# Editing a minibinder against elongation factor P

The target is elongation factor P from Vesicomyosocius okutanii subsp. Calyptogena okutanii: MDKYSINQFKNGLKLMLDSNPCSILNNEIVKPGKGQAFNRVKFKDLITGKTLIKTFKSGEFLEGADVMELDLQYLYNDGNAWNFMDPHSFEQYIIDGITVSSVKGYLVEQDICIVTLWNDNPISITPPNHVILEVFDTDPGLKGDTIGASGKPATMNTGVVLQVPLFVSIGDKVKVDTRINEYAGRA

The starting design is a three-helix minibinder of 66 residues: MTEKERAREELIKLIFELLPAYRKGGEDYTALHELISEGRGAKTAEEFRRLIAKARRLIAEARARQ

Modelled complex:
Amino acid sequence: MDKYSINQFKNGLKLMLDSNPCSILNNEIVKPGKGQAFNRVKFKDLITGKTLIKTFKSGEFLEGADVMELDLQYLYNDGNAWNFMDPHSFEQYIIDGITVSSVKGYLVEQDICIVTLWNDNPISITPPNHVILEVFDTDPGLKGDTIGASGKPATMNTGVVLQVPLFVSIGDKVKVDTRINEYAGRA
Amino acid sequence: MTEKERAREELIKLIFELLPAYRKGGEDYTALHELISEGRGAKTAEEFRRLIAKARRLIAEARARQ
């Protein structure tokens, strides 16, 4: 297992911090007028998704984390497992429902997702920033229902609910920003 | 793009054309997984082209079962 000293810290480096794999988001070298220089490092905890900040001095090190981030193409789900494929190697990855749960409504067949693995186990999936989903159910947006409202809820064919403009109808394809669950335009 | 890359992309397209046959029929995905596994072992454009022919036969067979 590799060890990294503070002079090797750079954005994107995968390190073990408090028993979790983390990725460096920002590394700031601080040189006070008195005392030793130190690094103020911002991490993303790859298990929890939360951000944390830690400081490090010369002589300190962290162990590397065995993390891979792969671009995988979504194939299908069979009710229990979500199947992905590396489109270059054809390597298949089967990911359980717990791991996909927060993003499963944004998974569209053929789309490329970023799958994060730790010790060869999938721990998270990042769908494309925008996906095209089909409206399964929504109100017709008739006059007199929500006068002055700028939108209405719509349920996508994947089960995701988001606010859409009043002109959007059942069967329409809409572009969705997956990071914030917002309508991003007509498809 | 190389000939190998073009053939690989065509095989991927055919894999996604084949998918509905398995969802519709309630069949297991064994033939699809075998095709993908064979694609993993392919190293040349010719090997991919043989898999393309296999994929087209599977699609034709699936359509004939309707």

The site lies across several strands of the target and their connecting loops. The strands supply L75, Y76, M85 and F90, a largely hydrophobic set, along with Q73, Y74, N83, E91, Q92 and Q110. The loops add P87, H88, S89 and E109. All residues named here from 73 upward are the target's, and the lower numbers are the binder's.

Every structure and outcome below is computed, not measured. Each mutant is made from the running best, initially the starting design, and compared with it.

## R to K at position 8, R to V at position 23

Adding these two edits should make binding weaker. In helix 1, R8 hydrogen bonds to the target's H88 and the backbone of P87, and lies against H88 and F90. Lysine keeps F90 and bonds to the H88 backbone, but lets go of P87. Further along, valine gives up the salt bridge from R23 to E109 and only grazes Y76. Either loss could be responsible, and neither edit is kept.

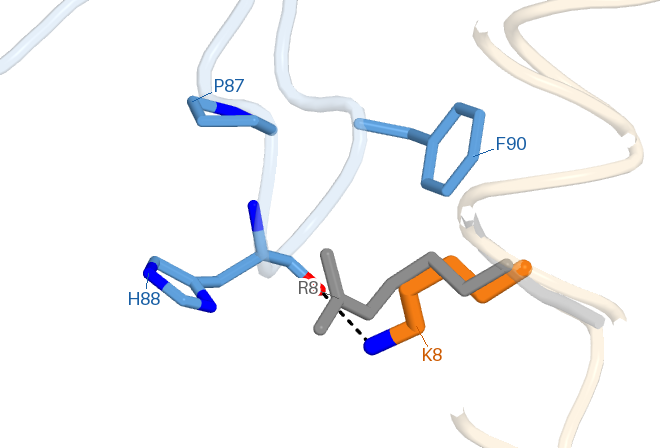
R to K at position 8, with the old side chain in gray, the new one in orange and target residues P87, H88 and F90 in blue. The close-ups each come from a single predicted structure, whose polar contacts are dashed; a bond that most other predictions lack is treated as absent in the text.

## R to D at position 8, F to W at position 16

Set this mutant against the running best, and the predicted advantage goes to the running best by a wide margin. The mutant cannot be placed reliably on the target, so its contacts are unknown. Aspartate is too short to reach as R8 does and reverses its charge, while tryptophan may crowd the spot F16 occupies among the target's Q73, Y74, L75, E109 and Q110.

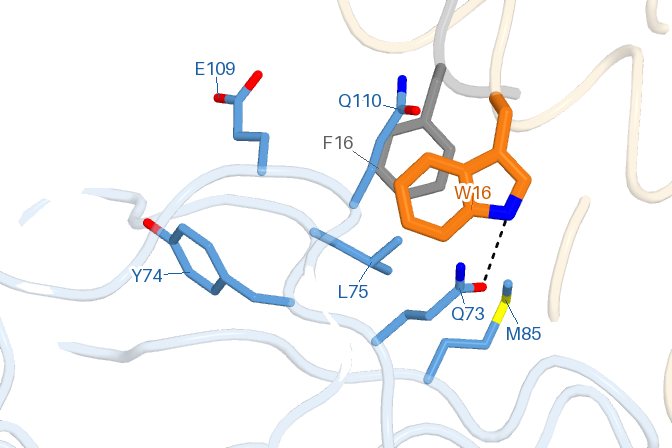
F to W at position 16, with target residues Q73, Y74, L75, M85, E109 and Q110.

## R to K at position 40, E to D at position 47

With these edits, the modelled interaction is reinforced. K40, in helix 2, does what arginine did, resting against the target's F90 and E91 and forming a salt bridge with E91. Position 47, in helix 3, has no lasting contact with the target as either acid. The contacts do not explain the gain, and we cannot assign it to one edit. Both go forward in the new running best.

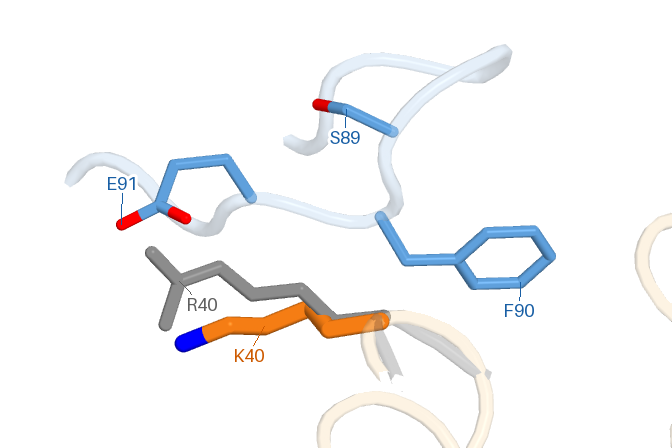
R to K at position 40, with target residues S89, F90 and E91.

## I to W at position 36

If this mutant is tested, it should come out far behind the running best. I36 projects from helix 2 onto the target's M85, F90 and Q92. Tryptophan touches these and reaches L75 and Y76 too, but the binder's H33 loses its hydrogen bond to Y76. The large ring probably disturbs the fit of its neighbours, so touching more of the target need not mean fitting it better.

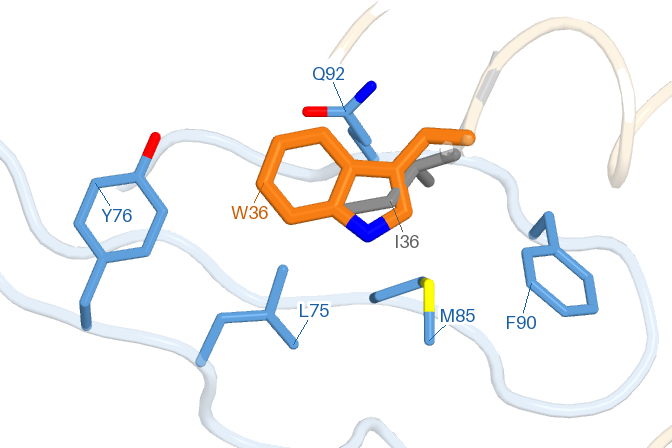
I to W at position 36, with target residues L75, Y76, M85, F90 and Q92.

## G to Y at position 39

Our model estimates that this edit greatly diminishes binding. G39, in helix 2, just brushes the target's F90, and with tyrosine there is no trustworthy arrangement of the complex to inspect. A plausible reading is that glycine leaves room for the F90 ring and tyrosine takes that room away.

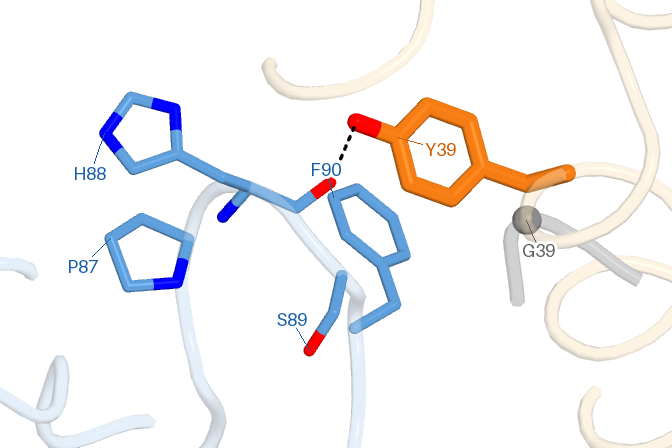
G to Y at position 39, with target residues P87, H88, S89 and F90.

## K to A at position 40

For predicted binding, this edit is of little consequence. Alanine still touches the target's F90 but loses the packing and salt bridge with E91, while the binder's S37 gains a hydrogen bond to Q92. Either the salt bridge is worth little, as is common near solvent, or the new bond compensates. The running best keeps K40.

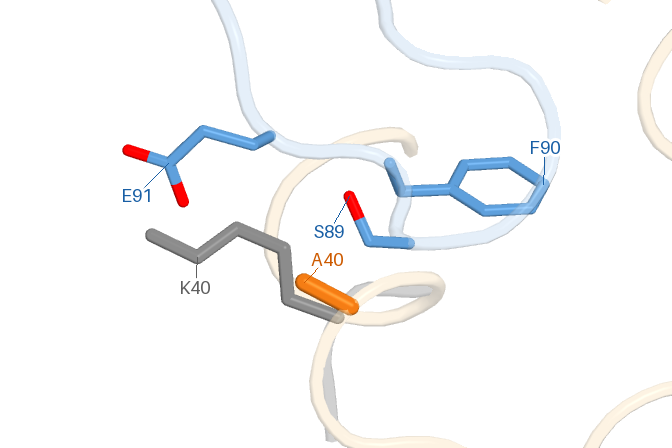
K to A at position 40, with target residues S89, F90 and E91.

## Y to M at position 29

Putting methionine here should make binding tighter. This loop residue lies against the target's Y76 before and after, and the differences appear in helix 2. H33 gains packing against N83 and a backbone hydrogen bond with Q92, and I36 now reaches L75. The slimmer, more flexible side chain may let that helix settle more snugly. M29 joins K40 and D47 in the running best.

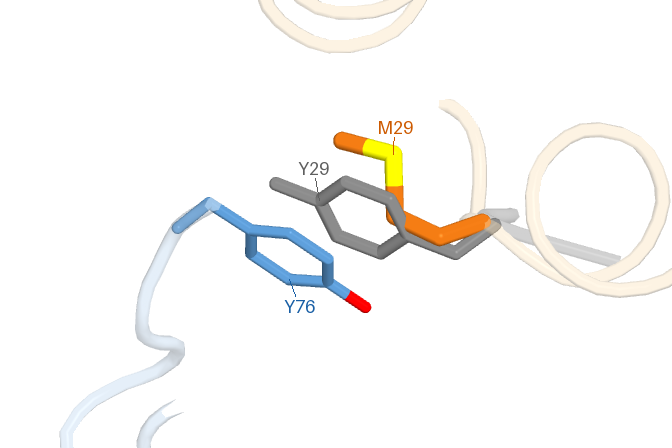
Y to M at position 29, with target residue Y76.

## F to N at position 16, K to L at position 40

Between this mutant and the running best, the prediction strongly favors the running best. No dependable binding geometry emerges. A small polar asparagine is unlikely to replace the F16 ring across the target's Q73, Y74, L75 and Q110, and leucine cannot form a salt bridge with E91. Since alanine is tolerated at 40, suspicion falls on position 16, though the pair does not isolate it.

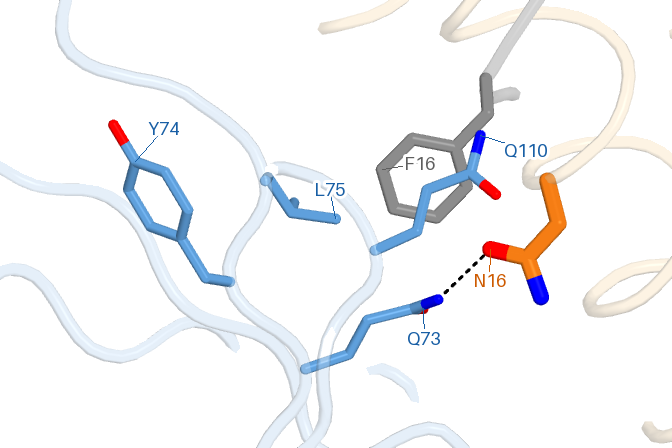
F to N at position 16, with target residues Q73, Y74, L75 and Q110.

## H to Y at position 33

Owing to this edit, the computed interaction is badly undermined. H33 hydrogen bonds to the target's Y76 and Q92 and sits against Y76 and N83. Tyrosine retains only the Y76 contacts. Elsewhere, I12 leaves M85, I36 leaves L75, and S37 loses its bond to Q92. Histidine's compact ring, with its two nitrogens, seems suited to linking Y76 and Q92 in a way the longer phenol is not.

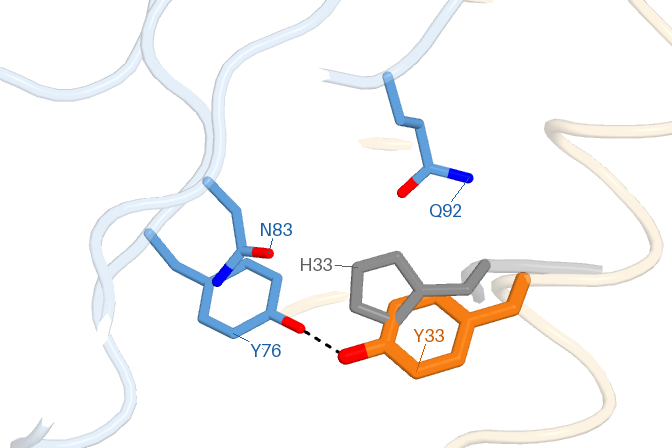
H to Y at position 33, with target residues Y76, N83 and Q92.

## M to W at position 29

Put to the test, this mutant should trail the running best by a long way. Tryptophan still meets the target's Y76, but H33 no longer packs against Y76 or N83, and L19 comes off L75. A new contact from F16 to E109 does not make up the difference. With methionine ahead of both tyrosine and tryptophan, a bulky ring in this loop appears to hinder the packing around it.

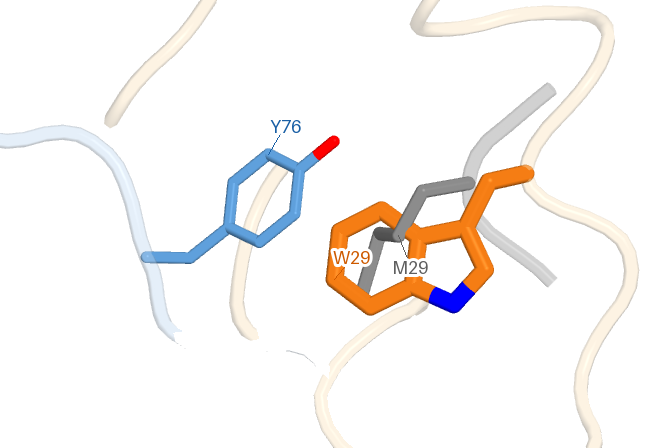
M to W at position 29, with target residue Y76.

## S to D at position 37, G to A at position 39

By our model's estimate, these edits leave binding about the same. Aspartate preserves serine's hydrogen bond to the target's Q92, and alanine turns a glancing contact with F90 into real packing. There seems to be room for a methyl group at 39, although the two helix 2 edits could be offsetting each other. Neither is carried forward.

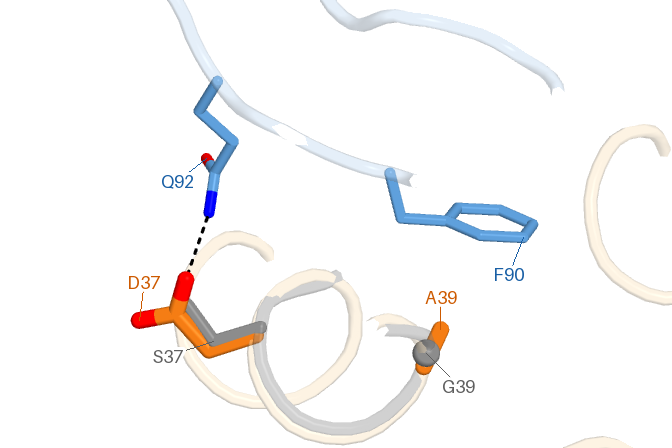
S to D at position 37 and G to A at position 39, with target residues F90 and Q92.

## K to N at position 40

As far as predicted binding goes, this edit is roughly neutral. Asparagine stays against the target's F90 and trades the E91 contacts for a hydrogen bond to the backbone of S89. As with alanine, the salt bridge looks replaceable. K40 remains in the running best.

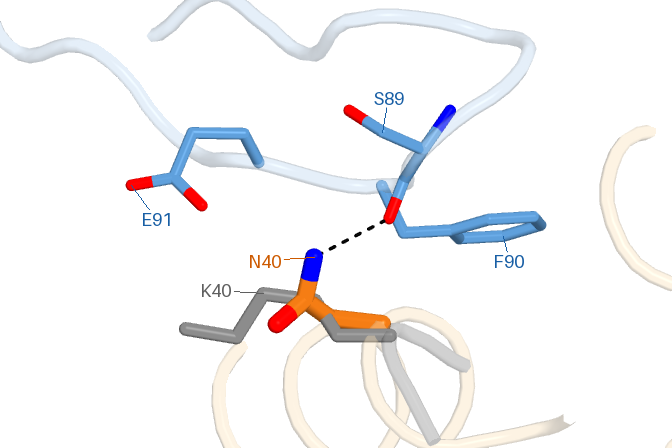
K to N at position 40, with target residues S89, F90 and E91.

## R to L at position 8, K to I at position 40

Making both edits should leave binding much weaker. L8 touches the target's F90 but loses H88 and the hydrogen bond to the P87 backbone. I40 lies against F90 and E91 with no salt bridge. I12 also comes away from M85 and F90, and H33 from N83. Given the tolerance seen at 40, losing arginine's hold on the loop is the likelier cause, but branched isoleucine may carry its own cost.

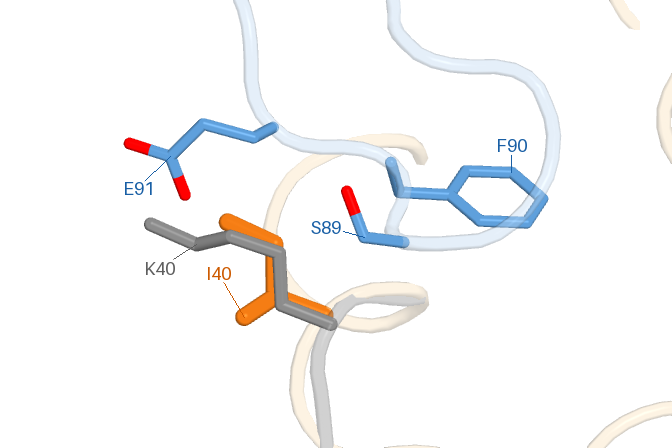
K to I at position 40, with target residues S89, F90 and E91.

## F to T at position 16, H to N at position 33

In this comparison, the running best has a large computed advantage. Of the target residues under F16, threonine reaches only Q110. N33 still hydrogen bonds to Y76 and Q92, but lacks histidine's packing and the backbone bond with Q92. The contacts of R8 with P87, I12 with M85 and I36 with L75 go too. Both replacements probably leave space unfilled, and we cannot separate their effects.

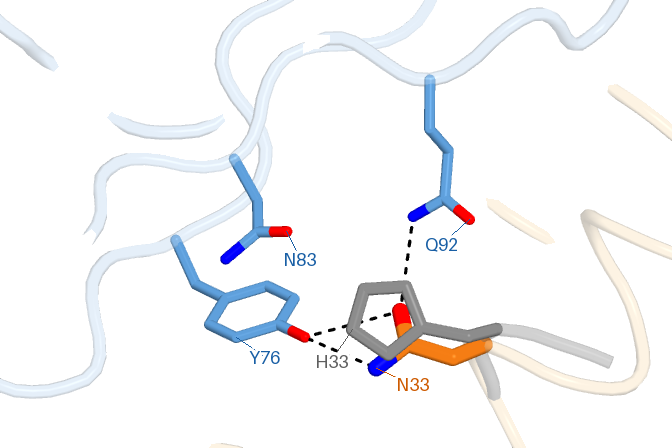
H to N at position 33, with target residues Y76, N83 and Q92.

## L to V at position 11, I to T at position 36

As a result of these edits, the predicted interaction is severely weakened. V11, in helix 1, still touches the target's F90. T36 keeps M85 and hydrogen bonds to Q92, but loses L75 and F90. I12 slips off M85 and H33 loses its packing, though F16 picks up E109. A smaller polar residue at 36 looks poorly matched to this hydrophobic patch, and shortening L11 may contribute as well.

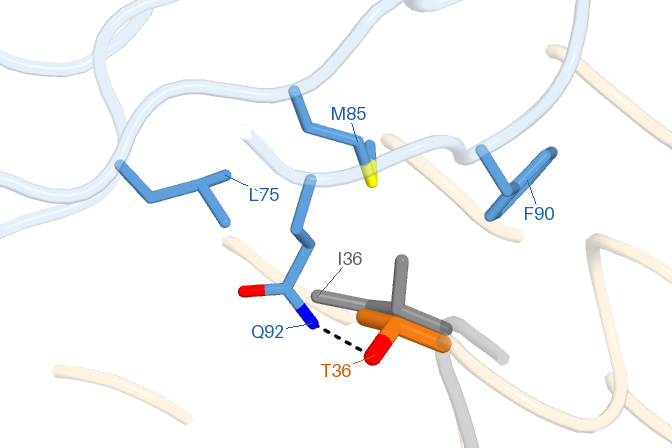
I to T at position 36, with target residues L75, M85, F90 and Q92.

## R to F at position 8, L to F at position 32

If tested, this mutant is expected to fall far short of the running best. F8 lies against the target's H88 and F90 but cannot donate arginine's hydrogen bond to the P87 backbone. In helix 2, F32 adds L75 to leucine's contact with Y76, while I36 loses L75, perhaps displaced by the new ring. I12 also loses M85, and F16 loses Y74. Either edit could account for the drop.

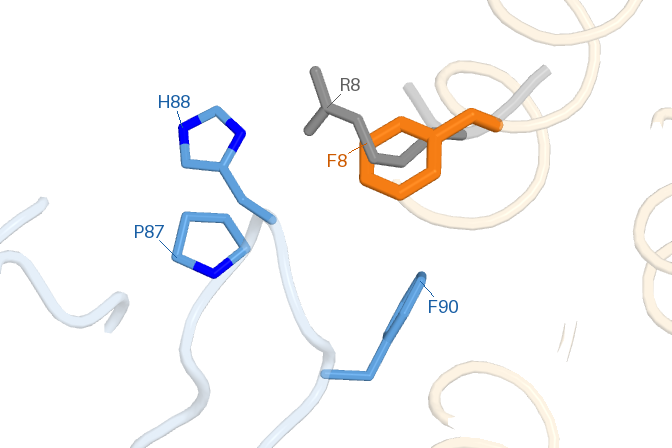
R to F at position 8, with target residues P87, H88 and F90.

## G to N at position 39

Our model estimates that this edit sharply reduces binding. Asparagine presses against the target's F90, which glycine only skims, and the binder's I12 loses M85. Taken with tyrosine and alanine, this suggests a tight space beside F90 that admits little more than a methyl group. G39 stays.

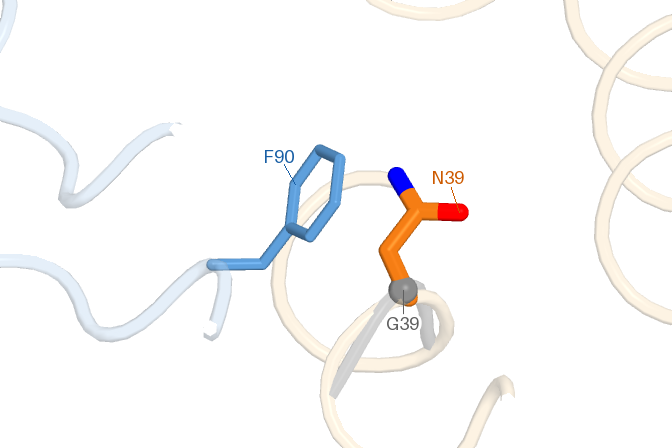
G to N at position 39, with target residue F90.

## The final design and what the target wants

The best design overall carries Y to M at position 29, R to K at position 40 and E to D at position 47: MTEKERAREELIKLIFELLPAYRKGGEDMTALHELISEGKGAKTAEDFRRLIAKARRLIAEARARQ

It is predicted to bind far better than the starting design, and its interface is modelled with confidence.

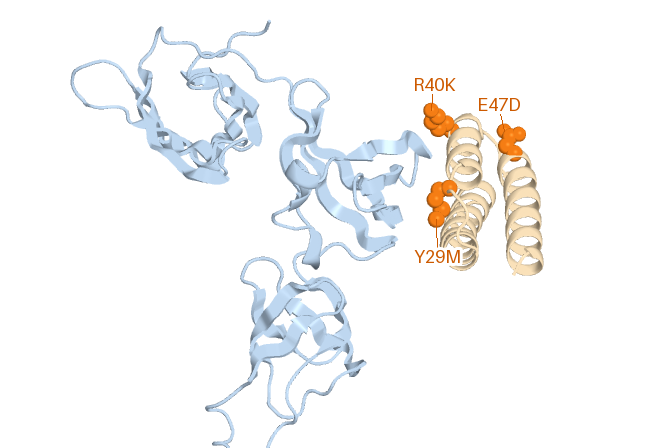
The final complex, with the target in pale blue, the binder in pale orange and the side chains that differ from the start as orange spheres.

The predictions favor a binder that fits closely around the target's F90 and covers the neighbouring M85, L75 and Y76. The binder's L11, I12, I15, I36 and F48 gather around F90, while L19, M29 and L32 meet Y76. Position 36 does best with a medium hydrophobic side chain, and position 29 with flexible methionine in preference to an aromatic ring. Position 39 should stay glycine, or perhaps alanine. Phenylalanine is favored at 16, although its replacements all come paired with other edits.

Around that core, the predictions favor histidine at 33 to link the target's Y76 and Q92. They also favor arginine at 8 for the P87 backbone and at 23 for E109, again on the evidence of paired edits. Position 37 appears to accept serine or aspartate as a partner for Q92, and at 40 lysine, alanine and asparagine fare about equally. The changes to avoid, on these predictions, are large rings at 29, 33 and 36, anything bigger than alanine at 39, and small polar residues in place of the hydrophobic side chains at 16 and 36.